The target was a putative quinol monooxygenase from Kiloniellaceae.

Target sequence: MLWISAGIEVQDHAEIERARTELEKLVAATQHEPDCFKFEILQNIEKPQCFTLWECWADADALKAHFETTHTKAYLALGLTEVNYIERLESCAGGAMEQAA

Starting nanobody, numbered sequentially along the chain: QVQLQESGGGLVQSGGSLRLSCAASRNIRTFQKMGWYRQAPGNQRELVASITSEDNIRYVDSVKGRFTISRDIAENTVYLQMNSLNPEDTAVYYCKGSNVTYESHDRYWGKGTQVTVSS

In silico complex, binder last:
């Protein structure tokens, strides 16, 4: 499984509310992707222009397919946000628990 | 490596006009978004205008109706036409190009060009 933590930032602060609405549409559409296990958008409380994407995919090919979907391309074409960081992560906890036995 | 180079800055009187150019070292169609940012002394760099590969254009409220972003694909150049300038527009103006893919996110900045508006 591939976990993603990404930070994105709305570039025009007057458009934060619109960006939230468009991101909610992206979340809703992404839930229908068969290899998407988690896709959540979290807004930073102190910096409302900043959002965290918290994601889990079957593998890297699933993430690639996500970027090729119409709903992802439509969101990116709006140009509302810039990516501050993308972290590609793997689980630490599952291996430790299995070895305890 | 991608290079962005701004030109067209200078000193202008209040009410005047300037046209900034940003020449890119590669086909500008390959950027998902290009834009202009500015930074006045003591401030953070802020968005002024942007244009996406799908021709979605954005302006911040302080420049709407006065500034126009455009691009010329054949010349690999993005422009910022700045009309009705006032002293608060004084800043270094930077060109930016950006992309995001499933593997990476890339951001490219020009060196900046000074715009000074005198009263």
């Amino acid at each position: 499984m591939l976990w993603i933590s990404a930070g994105i930032e709305v570039q025009d602060h007057a458009e934060i509310e619109r960006a939230r609405t468009e991101l909610e549409k992206l979340v809703a559409a992404t839930q229908h992707e068969p290899d998407c296990f988690k896709f959540e958008i979290l807004q930073n409380i102190e910096k409302p222009q900043c959002f965290t994407l918290w994601e889990c995919w079957a593998d890297a090919d699933a993430l690639k397919a996500h970027f090729e979907t119409t709903h992802t391309k439509a969101y990116l074409a709006l140009g509302l946000t810039e990516v501050n960081y993308i972290e590609r992560l793997e689980s630490c906890a599952g291996g430790a628990m299995e070895q305890a036995a | 490596q991608v290079q962005l180079q701004e030109s067209g800055g200078g000193l202008v009187q209040s009410g005047g006009s300037l046209r900034l150019s940003c020449a890119a070292s590669r086909n500008i169609r390959t950027f998902q978004k290009m834009g202009w940012y500015r930074q006045a002394p003591g401030n953070q760099r802020e968005l002024v205008a942007s244009i996406t590969s799908e021709d979605n254009i954005r302006y911040v409220d302080s420049v709407k109706g006065r500034f126009t972003i455009s691009r010329d694909i054949a010349e690999n150049t993005v422009y910022l036409q700045m009309n009705s300038l006032n002293p608060e527009d004084t800043a270094v103006y930077y060109c930016k190009g950006s992309n995001v893919t499933y593997e990476s996110h890339d951001r490219y900045w020009g060196k900046g060009t000074q715009v000074t508006v005198s009263s």

No binding was measured; every structure and outcome here came from a computational prediction.

The first round put serine in place of the binder's Asn56, tyrosine in place of Arg58 and glycine in place of Thr101. In CDR2, Asn56 had hydrogen-bonded to the backbone of target Ala77, while Arg58 had formed a salt bridge with Glu15, bonded to the Leu78 backbone and rested on Leu80, near the like-charged Arg18. Thr101, in CDR3, had grazed the target. The predicted effect on binding was strongly unfavorable. No reliable pose emerged, so losing the arginine's charge was only one possible cause. The starting design remained the template.

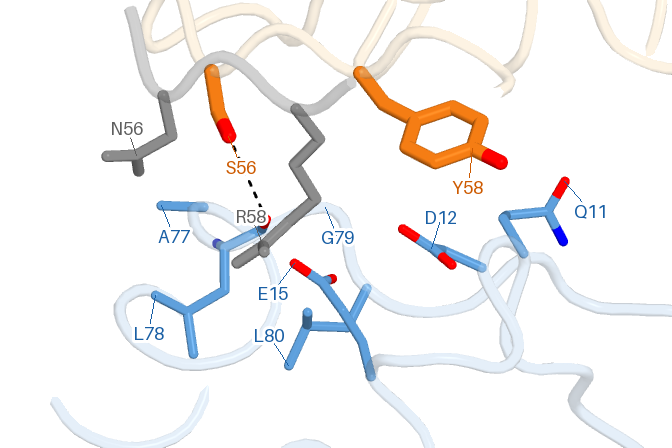
Tyrosine for Arg58 and serine for Asn56 near target Glu15, Ala77 and Leu78, with old side chains gray, new ones orange and target residues blue. Each close-up shows one of several predicted models, with close polar atoms joined by dashes; a bond that most other predictions lack is treated as absent in the text.

Round two placed isoleucine at Ser98, leucine at Tyr102 and serine at Arg107, all in CDR3. Ser98 had hydrogen-bonded to target Glu82, and Arg107 had brushed the same strand. Tyr102 had lain against the helix bearing Leu63, Lys64 and Phe67, its backbone bonded to Arg88. Predicted binding worsened sharply, and the complex could not be placed with confidence. Isoleucine cannot supply serine's hydrogen bond, and leucine offers less surface than an aromatic ring; either might have mattered.

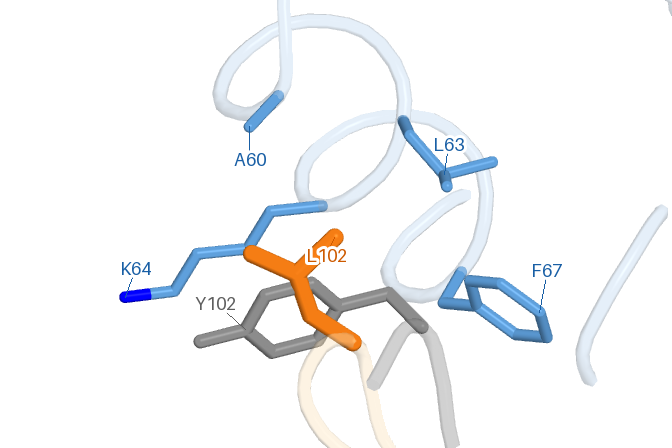
Leucine for Tyr102 beside target Leu63, Lys64 and Phe67.

Next came glutamate in place of Arg58, the partner of target Glu15, and arginine in place of Tyr102, the ring against the helix. Binding was computed to be far weaker than the template's, again without a trustworthy pose. Plausibly, the glutamate repelled Glu15, while the arginine brought positive charge to a largely hydrophobic patch beside Lys64.

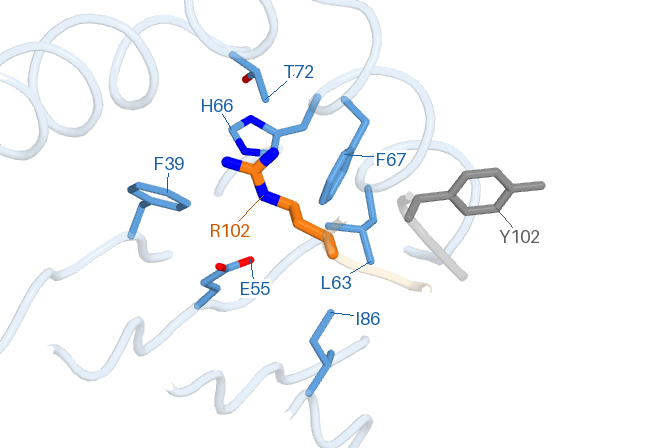
Arginine for Tyr102, laid onto the earlier design's pose, near target Leu63, Phe67 and Ile86.

Round four tried methionine in place of Asn56, which had bonded to the target's Ala77 backbone, and glutamate in place of Ser104, which had skimmed Arg88. In the model, the pair left the binder much worse at binding. Methionine only grazed Ala77 and Leu78, glutamate hardly reached Arg88, and binder Val100 lost its contact with Leu76. Neither new side chain found a real partner, though these modest changes did not fully explain so large a drop.

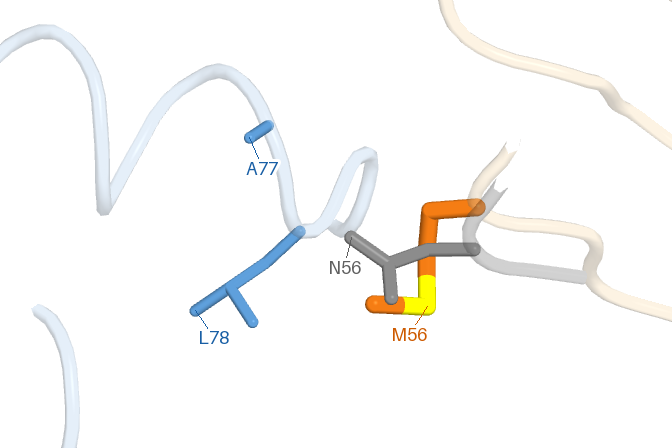
Methionine for Asn56 beside target Ala77 and Leu78.

Round five introduced glutamine in place of Lys33 and methionine in place of Thr52. The CDR1 lysine had paired with target Glu82 and bonded to the backbones of Gly79 and Thr81; the CDR2 threonine had bonded to the Ala77 backbone. The expected effect was unfavorable. Glutamine kept only a hydrogen bond to Glu82, and methionine merely leaned on Ala77. Binder Arg107 gained a bond to Asn84, while Glu103 lost its backbone bond to Arg88. Giving up charge pairing and backbone bonds probably cost more than the new contacts returned.

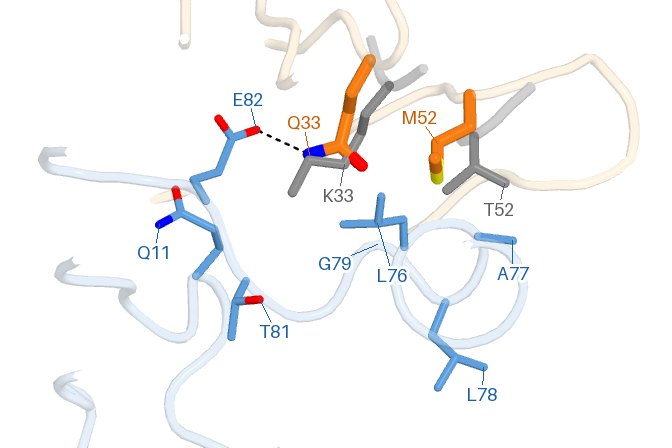
Glutamine for Lys33 and methionine for Thr52 near target Ala77, Gly79, Thr81 and Glu82.

In round six, aspartate stood in place of Thr101, which had lightly touched target Phe67, Ile86 and Arg88, and tryptophan in place of Tyr102 against the helix. Predicted binding improved, and this design became the template. Tryptophan retained the contacts with Leu63, Lys64 and Phe67 and the backbone bond to Arg88, while aspartate just brushed Phe67. The broader ring may have covered the patch better, although the two replacements were not separated.

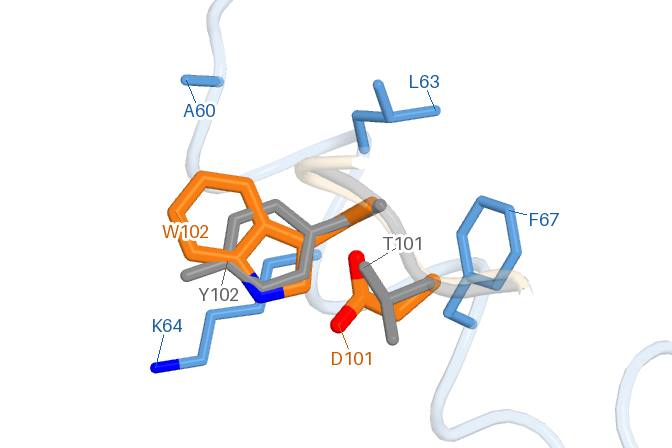
Tryptophan for Tyr102 and aspartate for Thr101, with target Leu63, Lys64 and Phe67.

Round seven restored tyrosine in place of Trp102 on that helix and put proline in place of His105, which had lain across target Val83, Tyr85 and Ile86. Relative to the template, modelled binding weakened greatly. Tyrosine touched the same residues as tryptophan, but proline kept only Ile86. Reducing coverage of the helix and the strand together may have loosened CDR3.

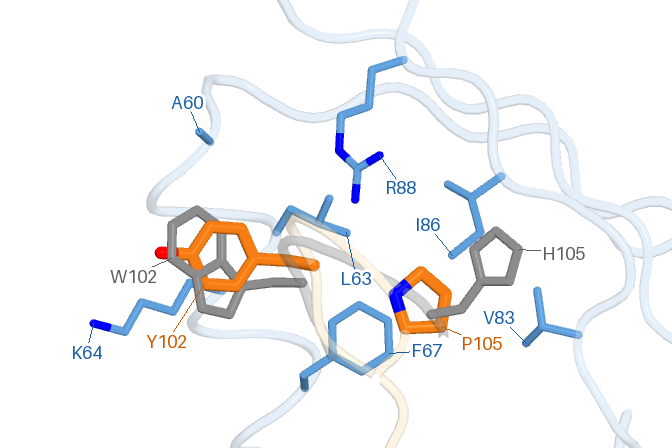
Tyrosine for Trp102 and proline for His105 near target Leu63, Phe67, Val83 and Ile86.

Round eight put tyrosine in place of both Lys96, a CDR3 salt-bridge partner of target Glu82, and His105 on the neighboring strand surface. In the model, the binder came out no better or worse, and the template stayed. Tyr96 hydrogen-bonded to Glu82 and lay against it. Tyr105 spanned Val83 through Ile86 and bonded to the Asn84 backbone. The added contact may have offset the lost charge, or both replacements may simply have been tolerated.

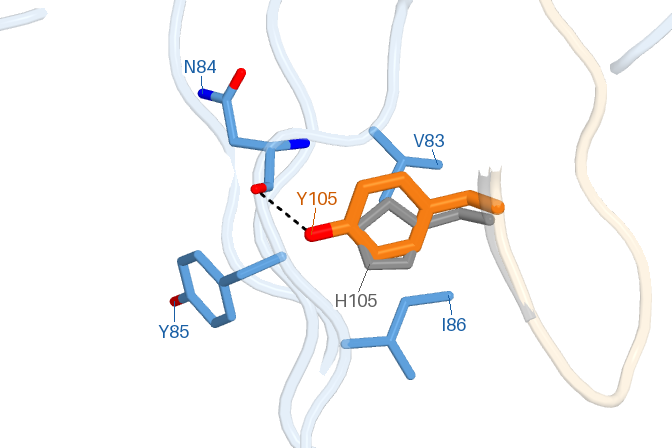
Tyrosine for His105 along target Val83, Asn84, Tyr85 and Ile86.

Round nine combined glycine in place of Ser104, by then without a steady target contact, with proline in place of His105, which had covered Val83, Tyr85 and Ile86. The predicted effect was neutral, and neither was kept. Glycine grazed Ile86 and Arg88, and proline this time reached Val83 as well as Ile86. Proline was therefore tolerable in this setting, perhaps because Trp102 remained or because a flexible glycine let the loop accommodate it.

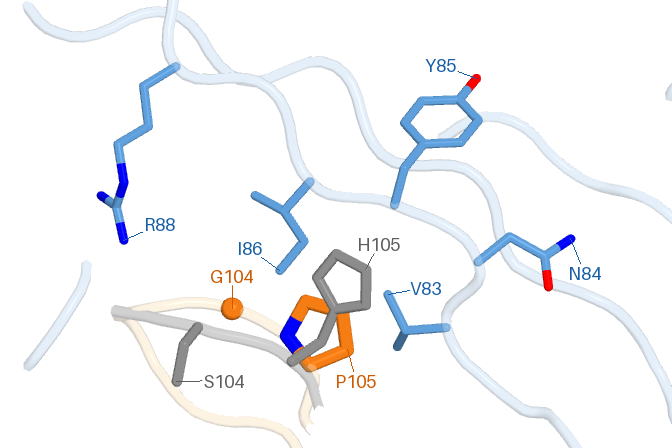
Proline for His105 and glycine for Ser104 near target Val83, Ile86 and Arg88.

In round ten, leucine went in place of Arg58, with its links to target Glu15, Leu78 and Leu80, and glycine in place of Asp101, which had skimmed Phe67. Computed binding worsened. Leucine only rested against Glu15, glycine remained peripheral, and the binder's framework Tyr37 stopped packing against Gln11. The likelier cause was the loss of arginine's salt bridge and backbone bond, which a hydrocarbon side chain cannot reproduce.

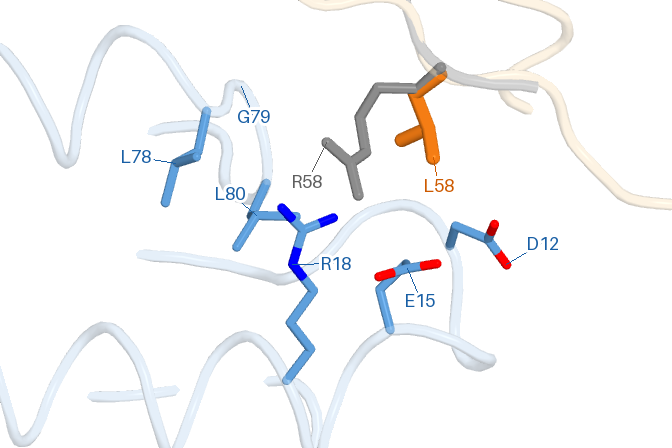
Leucine for Arg58 near target Glu15, Arg18, Leu78 and Leu80.

Round eleven paired glycine in place of Ser104, which had no lasting contact, with lysine in place of Arg107, which had brushed target Glu82, Val83 and Asn84. Predicted binding improved over the template, and both replacements were carried forward. Lysine hydrogen-bonded to the Val83 backbone, while glycine lightly touched Ile86 and Arg88. The new bond to the strand offered a plausible explanation, though extra loop flexibility could have contributed.

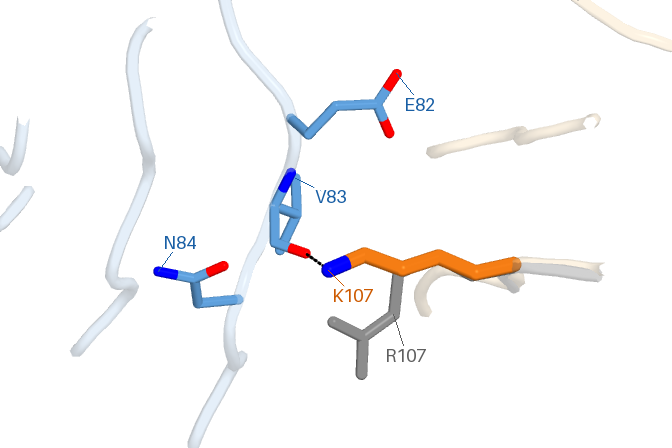
Lysine for Arg107 beside target Glu82, Val83 and Asn84.

Round twelve tested serine in place of Asp101, at the edge of target Phe67, and glutamate in place of His105, then resting on Val83 and Ile86. In the model, these left the binder worse at binding. Serine still grazed Phe67; glutamate touched Val83 and bonded to its backbone but gave up Ile86. Binder Tyr37 shifted from Gln11 to Glu82, and Lys33 lost its bond to Thr81. A carboxylate probably suited this hydrophobic stretch poorly, especially near the acidic Glu82.

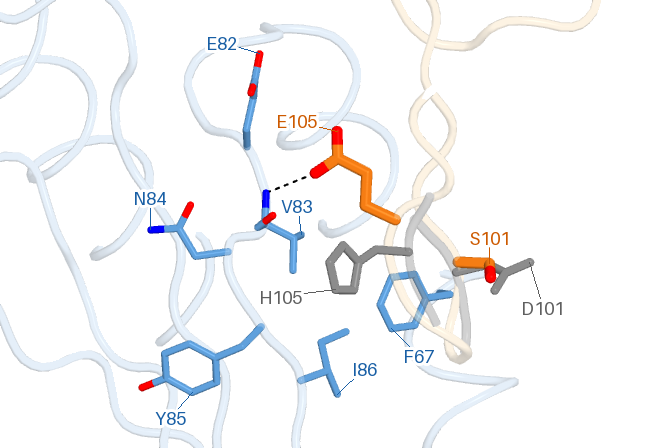
Glutamate for His105 and serine for Asp101 near target Phe67, Val83 and Ile86.

Round thirteen brought leucine in place of Lys33, which had engaged target Gly79, Thr81 and Glu82, and histidine in place of Glu103, whose backbone had bonded to Arg88. The expected effect was unfavorable. Histidine preserved that bond, but leucine could only lie against Glu82, and binder Tyr37 no longer packed against Gln11. As with glutamine earlier, the result suggested that this pocket of oxygen atoms preferred lysine's charged amine.

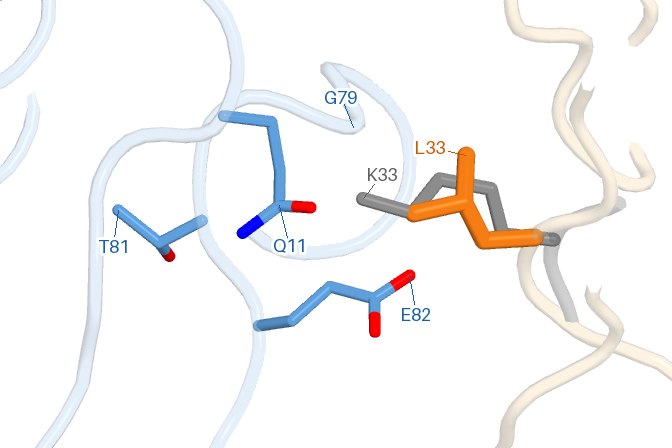
Leucine for Lys33 near target Gly79, Thr81 and Glu82.

Round fourteen used serine in place of Thr52, which had both bonded to and rested on target Ala77, and alanine in place of Gly104, which had skimmed Ile86 and Arg88. Modelled binding worsened. Serine kept the hydrogen bond but lost the packing, and alanine brushed only Arg88. Threonine's methyl group may have been useful, or alanine may have restricted a turn that glycine allowed.

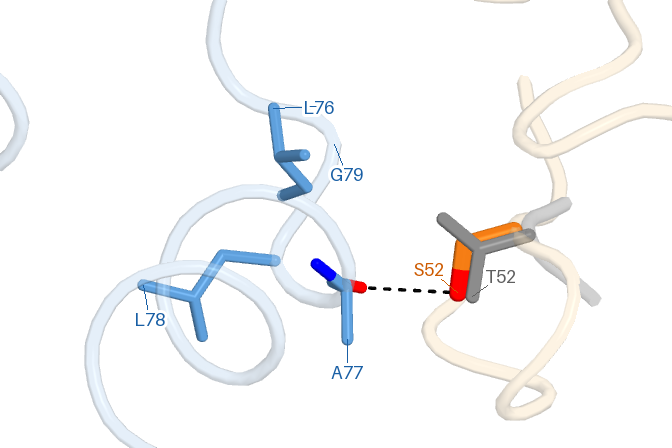
Serine for Thr52 beside target Leu76, Ala77 and Leu78.

Round fifteen set isoleucine in place of Ser50, tryptophan in place of Tyr59 and glycine in place of His105. The two CDR2 residues had grazed target Gly79 and Asp12 respectively, and the histidine had covered Val83 and Ile86. Predicted binding fell far below the template's. Isoleucine met Gln11, tryptophan still only brushed Asp12, and glycine scarcely touched Ile86. Binder Lys33 lost Gly79, and Tyr37 lost its packing against Gln11. The strand was left uncovered, and the bulkier isoleucine may also have displaced its neighbors.

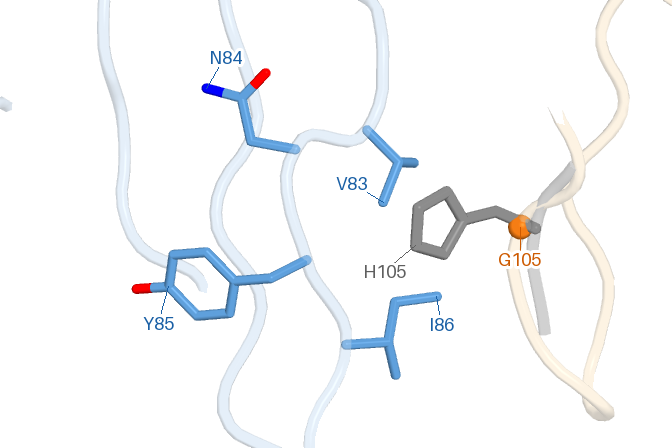
Glycine for His105 beside target Val83, Tyr85 and Ile86.

Round sixteen placed leucine at Phe31 in CDR1, proline at Glu54 in CDR2 and glutamate at Asp106 in CDR3. Only Glu54 had made steady contact, against target Ala77. In the model, the binder became better at binding, and all three replacements were kept. None of the new residues touched the target consistently. Binder Lys96 gained packing against Glu82, while Asn56 lost its hydrogen bond to Ala77. The contacts did not explain the gain; a change in loop shape or stiffness was one possibility.

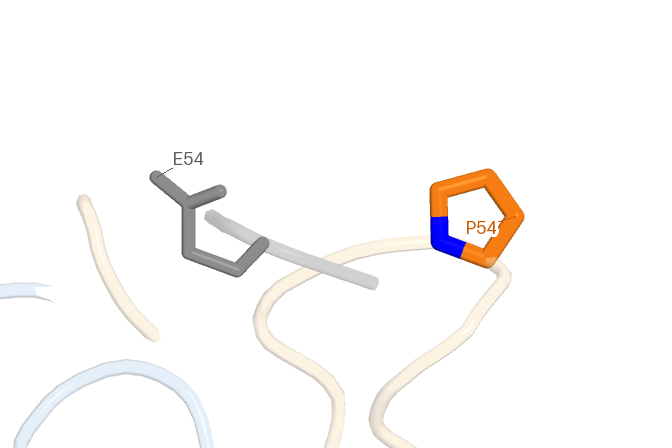
Proline for Glu54, with the old binder laid onto the new pose and no target residue near enough to draw.

That design was the best overall, with a confidently modelled interface and predicted binding far better than at the start. It carried Leu31, Pro54, Asp101, Trp102, Gly104, Glu106 and Lys107.

Final sequence: QVQLQESGGGLVQSGGSLRLSCAASRNIRTLQKMGWYRQAPGNQRELVASITSPDNIRYVDSVKGRFTISRDIAENTVYLQMNSLNPEDTAVYYCKGSNVDWEGHEKYWGKGTQVTVSS

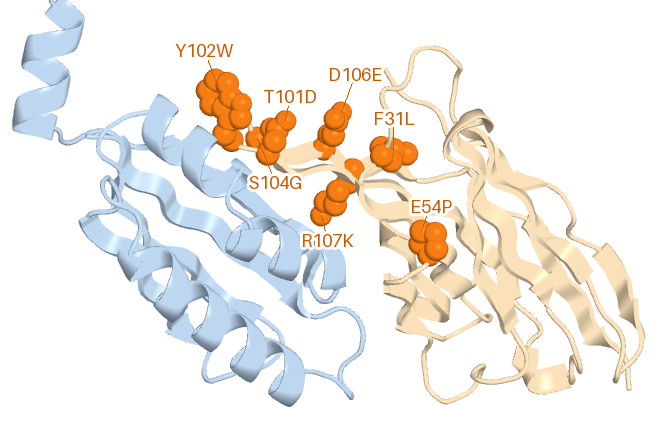
The final complex, with the target pale blue, the binder pale orange and side chains that differ from the start as orange spheres.

The predictions favored a large aromatic residue at binder position 102, preferably tryptophan, against target Leu63, Lys64 and Phe67. They favored positive charge facing the acidic sites: Lys33 at Glu82, supported by Lys96 and Ser98, and Arg58 at Glu15. Exposed target backbone suited hydrogen-bond donors, with Thr52 at Ala77 and Lys107 at Val83. Position 105 suited a ring over Val83 and Ile86, whether histidine or, in some combinations, tyrosine or proline, with glycine before it. Binder Tyr37, Leu47, Val60 and Val100 also made contact but were never varied.

Because replacements always came in groups, these preferences remained inferences. The predictions argued against removing the charge at binder position 33 or 58, putting leucine or arginine at 102, placing glutamate or glycine at 105, and exchanging the small polar residues at 50, 52, 56 and 98 for bulkier hydrophobic ones.